User: The target is an MmcB family DNA repair protein from Bacteroidota, possibly just one domain of it, and the starting design is a 74-residue minibinder.

Target: MFETELDMSLKFEQYLKANFGSTFIKECQGLFGVPDFLFYVKQKKETSVIAFELKLKNWQRAAKQAFRYKMFSNTSYVVLPEATVGNALANIELFQKYNIGLAKFDMNGSFAILFKPKPTLPYSEELNKKVLSSVDFSRKRTRNAGVFFD

Starting binder: MVKEIQKRVKPIDDAQTQKELRAAGKDLKKLVDRSVKEVRAEAKKQGKDPSPMVKLLLALLEALQIFIRKLLEN

Predicted complex (target, then binder):
């Protein structure tokens, strides 16, 4: 069990680096919310943006935050510990309705997607371009990221 | 303007009922719609090439209009 959101965040960062690569920004400043992680995935000649919102328990707040991140991201996920994800699962229809991903993550580094959202265009092309232009991952590669989109 | 909008976003995140969510969404919609009008007027005053700040603010407000619409569709 994670003691704090910081402990969970540090473990999740290690997990992303080990399994998918380092093409992410922590706590990216958005004017109407700050995703815990903003992950960039190159697919063909396009870059997709995944927002992750980590919470220890409050899935309802996390889902609303993740939904708002779609203003600039292609997909958004709520990530909850194994110990607390059950309440969100009991309300999976809300995740389906808003097309928000749900995943679980535990202290052993086990990650599982429980509901995979359909990728969509960000609500604002300009905000998406700004987020994309603020980083340069030209010398880094993303691995195994198809799991988030297929 | 931005701080006023941020204050109205918090009740959306904190809403525990559909009634609360719709009320918060409608309140935010009123402010955002009014703010869009004000920023568009400022952009018109600046002429053919509004400042980067005005362009960014308008993009944020217009994205927020879409967010609110999708939030309240149900």

What does the site look like?

Model: The target offers loop residues Leu31, Phe32 and Tyr123 alongside helical Phe67, Met71 and Leu127, with Arg61, Lys64 and Arg68 supplying positive charge. The binder faces them with helices 1 and 3. All structures and binding effects here are computed predictions, not measurements. Each candidate is built on the best design so far, the incumbent, and compared with it. Mutations always refer to the binder.

User: The first candidate is p.Val9Ile + p.Gln16Lys + p.Lys45Arg. Val9, in helix 1, rests against target Arg68, while loop residue Gln16 and helix 2 residue Lys45 have no lasting target contact. What happens?

Model: It is superior by the score and becomes the incumbent. Ile9 reaches target Phe32 as well as Arg68, Lys16 grazes target Gln60, and Arg45 stays clear. Binder Leu21 also meets target Lys64. Extra nonpolar contact from isoleucine is a plausible reason, but no single mutation can take the credit.

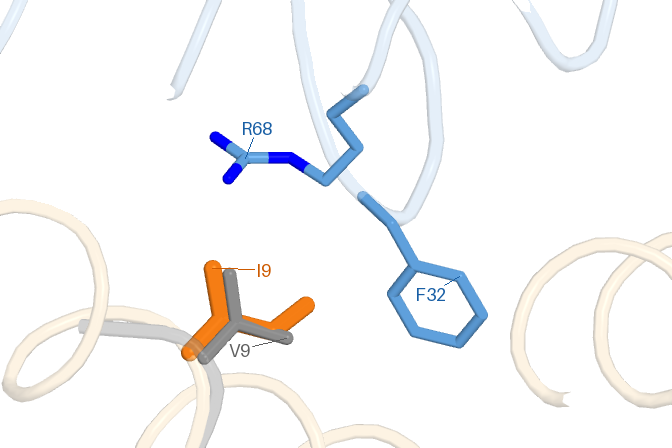
The p.Val9Ile site beside target Phe32 and Arg68, with the old side chain gray, the new one orange and target residues blue. Only one of the repeated predictions is pictured each time, with dashes for its possible hydrogen bonds; the discussion ignores those that don't recur across predictions.

User: What about p.Arg34Lys? Arg34 sits in helix 2, without a stable target contact.

Model: It is predicted to be neutral, so the incumbent stands. Lys34 makes no lasting contact either, and it preserves the charge.

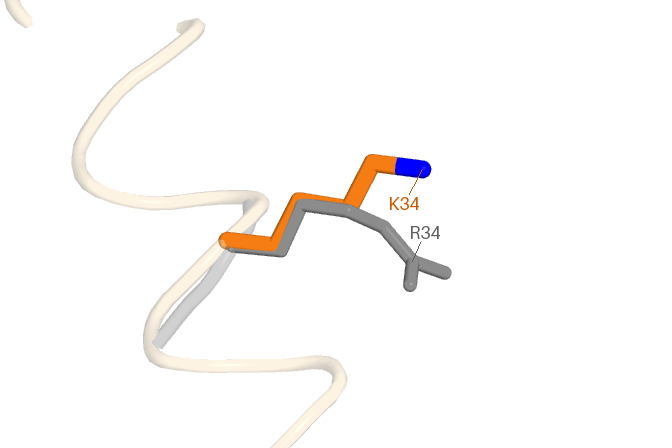
The p.Arg34Lys site, with no target residue near enough to draw.

User: Consider p.Ile9Glu + p.Ile66Leu + p.Phe67Thr. Ile9 touches target Phe32 and Arg68. In helix 3, Ile66 touches target Tyr123, and binder Phe67 lies among the target's Phe67, Arg68, Met71 and Tyr123.

Model: Predicted affinity is far lower, and the candidate is discarded. No reliable binding arrangement emerges. Placing a charge beside target Phe32 and removing a well-surrounded aromatic ring could both be costly, though the three effects cannot be separated.

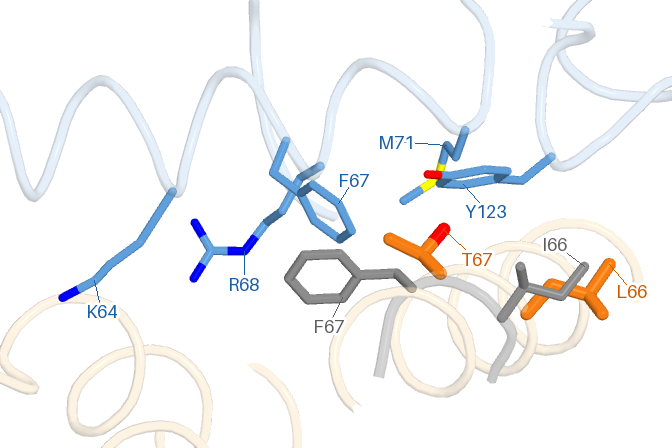
The p.Phe67Thr and p.Ile66Leu sites with target Lys64, Phe67, Arg68, Met71 and Tyr123.

User: And p.Ile5Phe + p.Leu71Ile? Ile5, in helix 1, leans on target Phe32, and Leu71, in helix 3, on target Phe67 and Tyr98.

Model: This is expected to be a much weaker binder, so it is dropped. Its placement on the target is uncertain. Both residues remain hydrophobic, which suggests that shape matters: phenylalanine is bulkier, and isoleucine branches closer to the backbone than leucine. Either could be responsible.

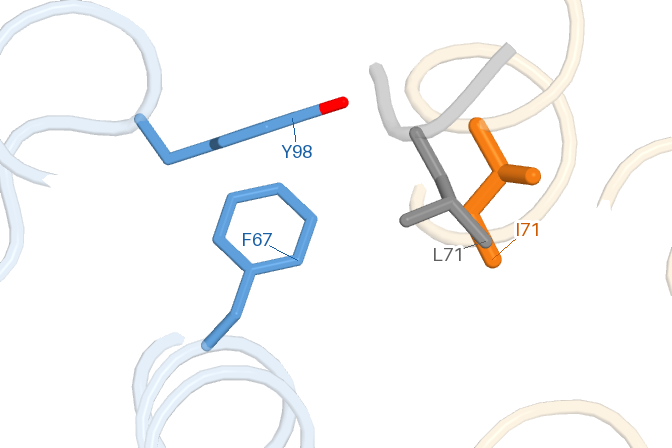
The p.Leu71Ile site with target Phe67 and Tyr98.

User: How does p.Met53Glu fare? Met53 is in helix 3 and has no persistent contact with the target.

Model: The modelled interaction gets stronger, and this becomes the incumbent. Glu53 forms no steady contact, and binder Gln6 loses its hydrogen bond to the backbone of target Leu31, so contacts do not explain the gain. Negative charge may suit the basic site from a distance.

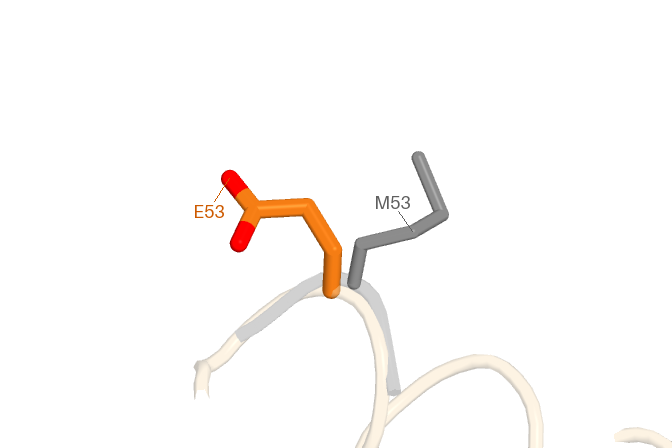
The p.Met53Glu site, with no target residue in drawing range.

User: Now p.Ile5Thr, at the residue resting on target Phe32?

Model: It is predicted to be strongly deleterious and is not kept. The binder has no dependable modelled position. Threonine retains the branching but is smaller and polar, so it probably covers the aromatic ring poorly. As the only mutation, it points directly to the importance of Ile5.

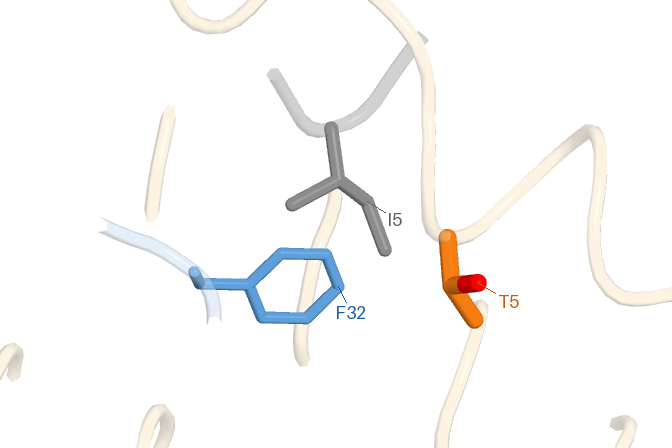
The p.Ile5Thr variant overlaid on the earlier design's pose, beside target Phe32.

User: What of p.Arg22Gln? Arg22, in helix 2, has no regular partner on the target.

Model: Predicted affinity is higher, making this the incumbent. Gln22 has no regular partner either, leaving the gain unexplained by contacts. Removing a positive charge might ease repulsion from the site's lysines and arginines.

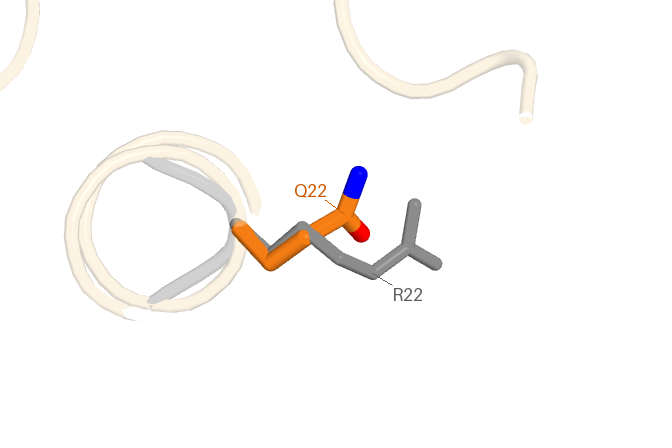
The p.Arg22Gln site, with no target residue close enough to show.

User: On this incumbent, what does p.Arg34Lys do? Arg34 still has no stable target contact.

Model: The modelled interaction is essentially unchanged, and arginine stays. Lys34 again makes no lasting contact, so the two basic residues appear interchangeable here.

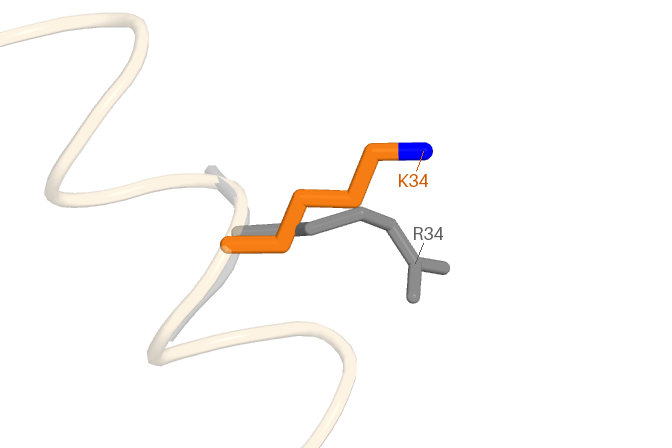
The p.Arg34Lys site, again without a target residue close enough to draw.

User: Take p.Ala15Ser + p.Leu56Ala + p.Asn74Asp. The backbone of loop residue Ala15 hydrogen-bonds to target Lys64, Leu56 in helix 3 lies against target Lys130, and terminal Asn74 hydrogen-bonds to target Lys97.

Model: The candidate is inferior by the score and is set aside. Ser15 keeps the backbone bond, but Ala56 loses its contact and Asp74 only brushes Lys97. Binder Ile12 and Asp13 lose their backbone bonds to Lys64, and binder Ala59 leaves target Glu126. These scattered losses probably add up, with no one mutation clearly at fault.

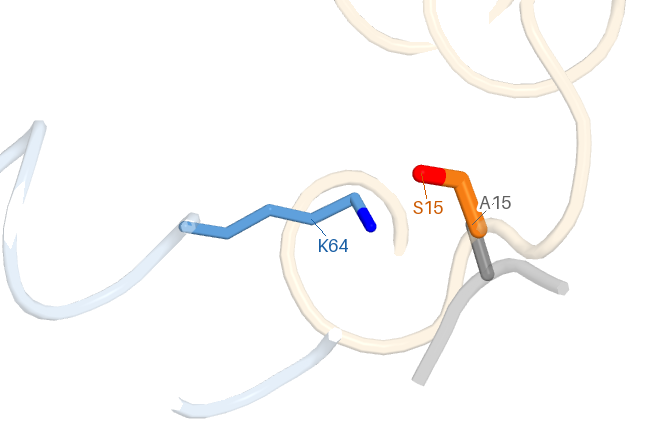
The p.Ala15Ser site with target Lys64.

User: And p.Leu64Ile? Binder Leu64, in helix 3, touches target Phe32 and Met71.

Model: The modelled interaction gets much weaker, so leucine stays. Ile64 keeps Phe32 but loses Met71. Although the two side chains are isomers, leucine's more distant branch seems better shaped to span both partners, and it generally suits helices better.

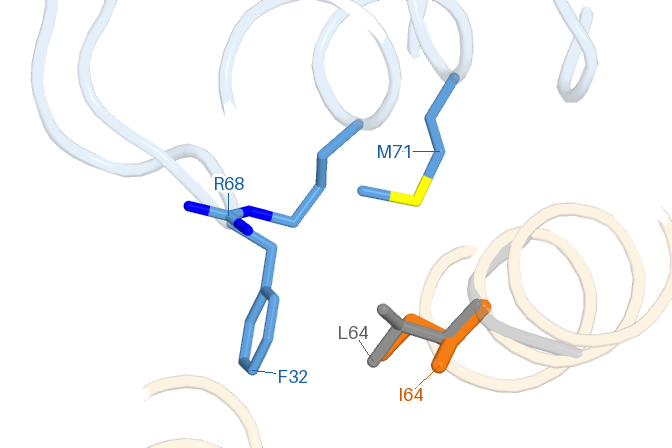
The p.Leu64Ile site with target Phe32, Arg68 and Met71.

User: What about p.Phe67Arg + p.Asn74Glu? Binder Phe67 contacts the target's Phe67, Arg68, Met71 and Tyr123, while Asn74 hydrogen-bonds to target Lys97.

Model: The pair is far inferior by the score and is rejected. No trustworthy complex is predicted. Arginine would bring positive charge into a largely nonpolar patch beside target Arg68, a likely problem, although Glu74 may contribute.

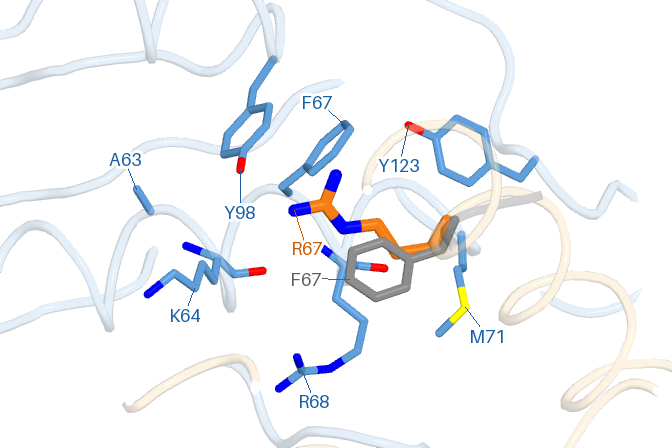
The p.Phe67Arg variant overlaid on the earlier design's pose, near target Phe67, Arg68, Met71 and Tyr123.

User: Consider p.Gln6Glu + p.Leu60Ala. Gln6, in helix 1, touches target Phe32, and Leu60, in helix 3, touches target Leu31, Phe32 and Leu127.

Model: This is expected to be a stronger binder and takes over as incumbent. Glu6 and Ala60 keep those same partners, and binder Leu64 gains target Arg68. The smaller alanine may let helix 3 settle more closely, or the added negative charge may help. Neither mutation is tested alone.

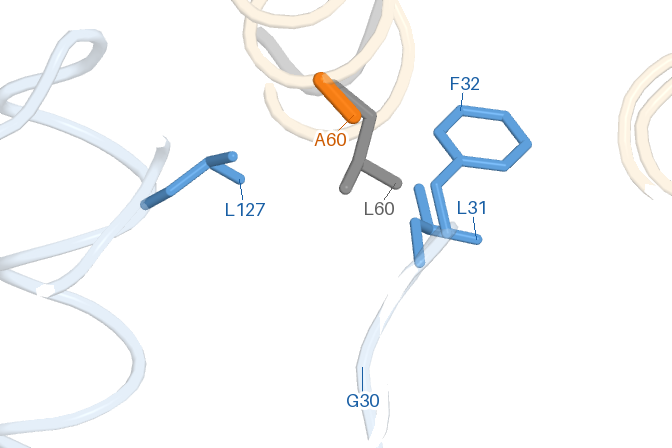
The p.Leu60Ala site with target Gly30, Leu31, Phe32 and Leu127.

User: How about p.Ile5Val + p.Phe67Tyr + p.Leu71Trp? Ile5 touches target Phe32, binder Phe67 touches target Phe67, Arg68 and Tyr123, and Leu71 touches target Phe67 and Tyr98.

Model: Predicted affinity is much lower, and the incumbent holds. Val5 retains Phe32. Tyr67 keeps target Phe67 and Arg68, adding a hydrogen bond to the latter, but loses Tyr123. Trp71 spreads across target Ala63, Lys64, Phe67, Leu94, Tyr98 and Ile100, while binder Val2 loses Phe32. The larger rings may shift the binder, or valine may be too short. Additional contacts do not guarantee a better fit.

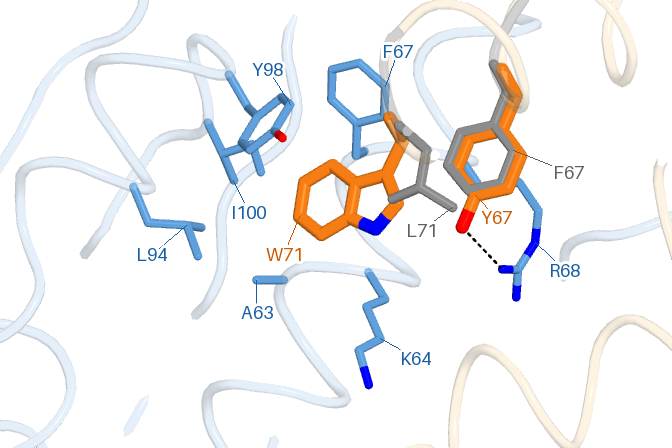
The p.Leu71Trp and p.Phe67Tyr sites with target Lys64, Phe67, Arg68, Leu94, Tyr98 and Ile100.

User: What does p.Ala59Trp do? Ala59, in helix 3, sits against target Glu126 and Leu127.

Model: It is predicted to be neutral and is not carried forward. Trp59 touches the same residues, while binder Ala60 loses Leu127. This position apparently has room for bulk without profiting from it.

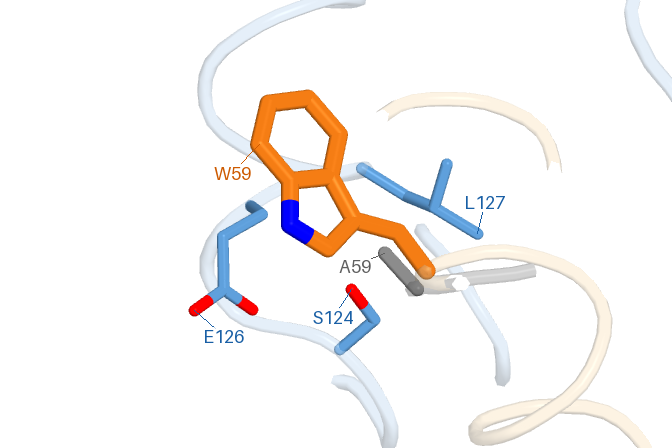
The p.Ala59Trp site with target Ser124, Glu126 and Leu127.

User: And p.Lys70Pro? Lys70, in helix 3, lies along target Tyr123.

Model: The expectation is a far weaker binder, so lysine remains. Pro70 meets target Phe67 and Tyr98 instead. Binder Leu56 gains target Leu127 and binder Phe67 gains target Lys70, but binder Val2, Ile9 and Ala59 lose target Phe32, Arg68 and Leu127, respectively. Proline cannot donate a helical backbone hydrogen bond, so it probably distorts the helix and shifts the interface.

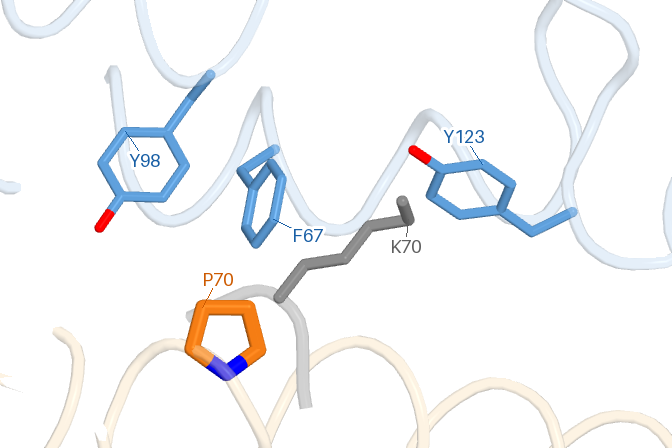
The p.Lys70Pro site with target Phe67, Tyr98 and Tyr123.

User: What of p.Leu21Glu? Leu21, in helix 2, only skims target Lys64 and Tyr98.

Model: It is predicted to be deleterious and is not adopted. Glu21 forms a salt bridge with Lys64 and a hydrogen bond to Tyr98, but binder Asp13 loses its backbone bond to Lys64. The glutamate may compete for that lysine, or its new bonds may not repay the cost of shedding water.

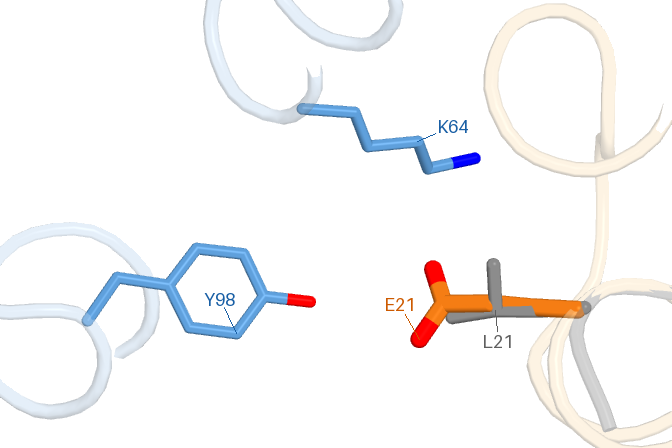
The p.Leu21Glu site with target Lys64 and Tyr98.

User: How does p.Ala60Glu fare? Ala60 nestles against target Leu31, Phe32 and Leu127.

Model: The modelled interaction gets far weaker, and alanine stays. Glu60 touches the same residues, but binder Val2 and Glu6 lose Phe32, and binder Ala59 loses Leu127. Since leucine is accommodated here earlier, charge in a nonpolar pocket is a likelier cause than size alone.

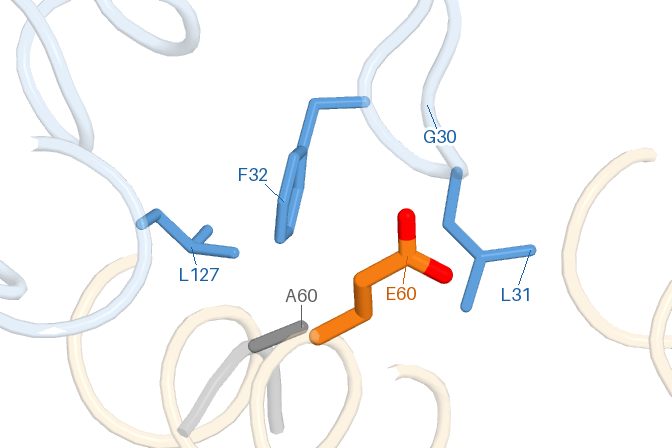
The p.Ala60Glu site with target Gly30, Leu31, Phe32 and Leu127.

User: And p.Ile12Asp? Ile12, in helix 1, hydrogen-bonds through its backbone to target Lys64.

Model: It is far inferior by the score and is discarded. No convincing docked arrangement results. A backbone contact does not explain such dependence on the side chain. Isoleucine may support the binder's own fold, positioning the stretch that holds Lys64.

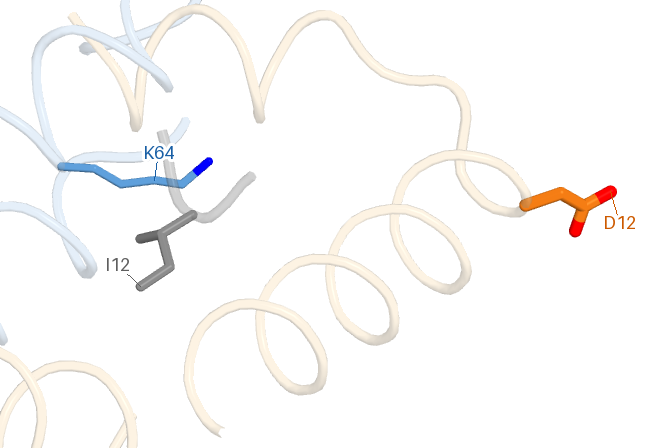
The p.Ile12Asp variant overlaid on the earlier design's pose, beside target Lys64.

User: Which design is best overall?

Model: The incumbent carrying p.Gln6Glu + p.Val9Ile + p.Gln16Lys + p.Arg22Gln + p.Lys45Arg + p.Met53Glu + p.Leu60Ala. It is expected to be a much stronger binder than the start, and its interface is predicted with confidence.

Final binder: MVKEIEKRIKPIDDAKTQKELQAAGKDLKKLVDRSVKEVRAEAKRQGKDPSPEVKLLLAALEALQIFIRKLLEN

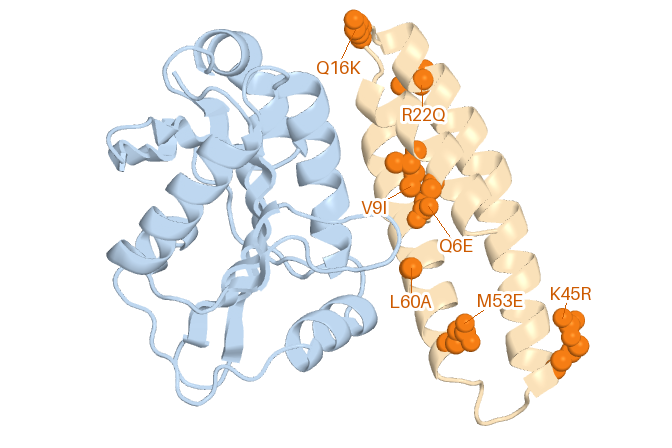
The whole final complex, with the target pale blue, the binder pale orange and side chains that differ from the start as orange spheres.

User: What does this target want from a binder?

Model: The predictions favor closely fitted nonpolar side chains around target Phe32: binder Ile5, Ile9 and Leu64, with a small nonpolar residue such as alanine at position 60. Binder Phe67 and Leu71 cover the target's aromatic patch of Phe67, Tyr98 and Tyr123, though the evidence for each comes only from combined mutations.

On the polar side, they favor keeping binder Asp13 and Asp14 paired with target Arg68 and Arg61, respectively, and retaining Ile12 in the stretch whose backbone holds target Lys64. Less positive or more negative charge at binder positions 22 and 53 also helps in the models, while positions 34 and 59 tolerate the substitutions tried.

They disfavor threonine at binder position 5, isoleucine at 64, proline at 70, and acidic residues at 12, 21 or 60. Even at this basic site, a new salt bridge appears less valuable than preserving the existing packing and backbone bonds.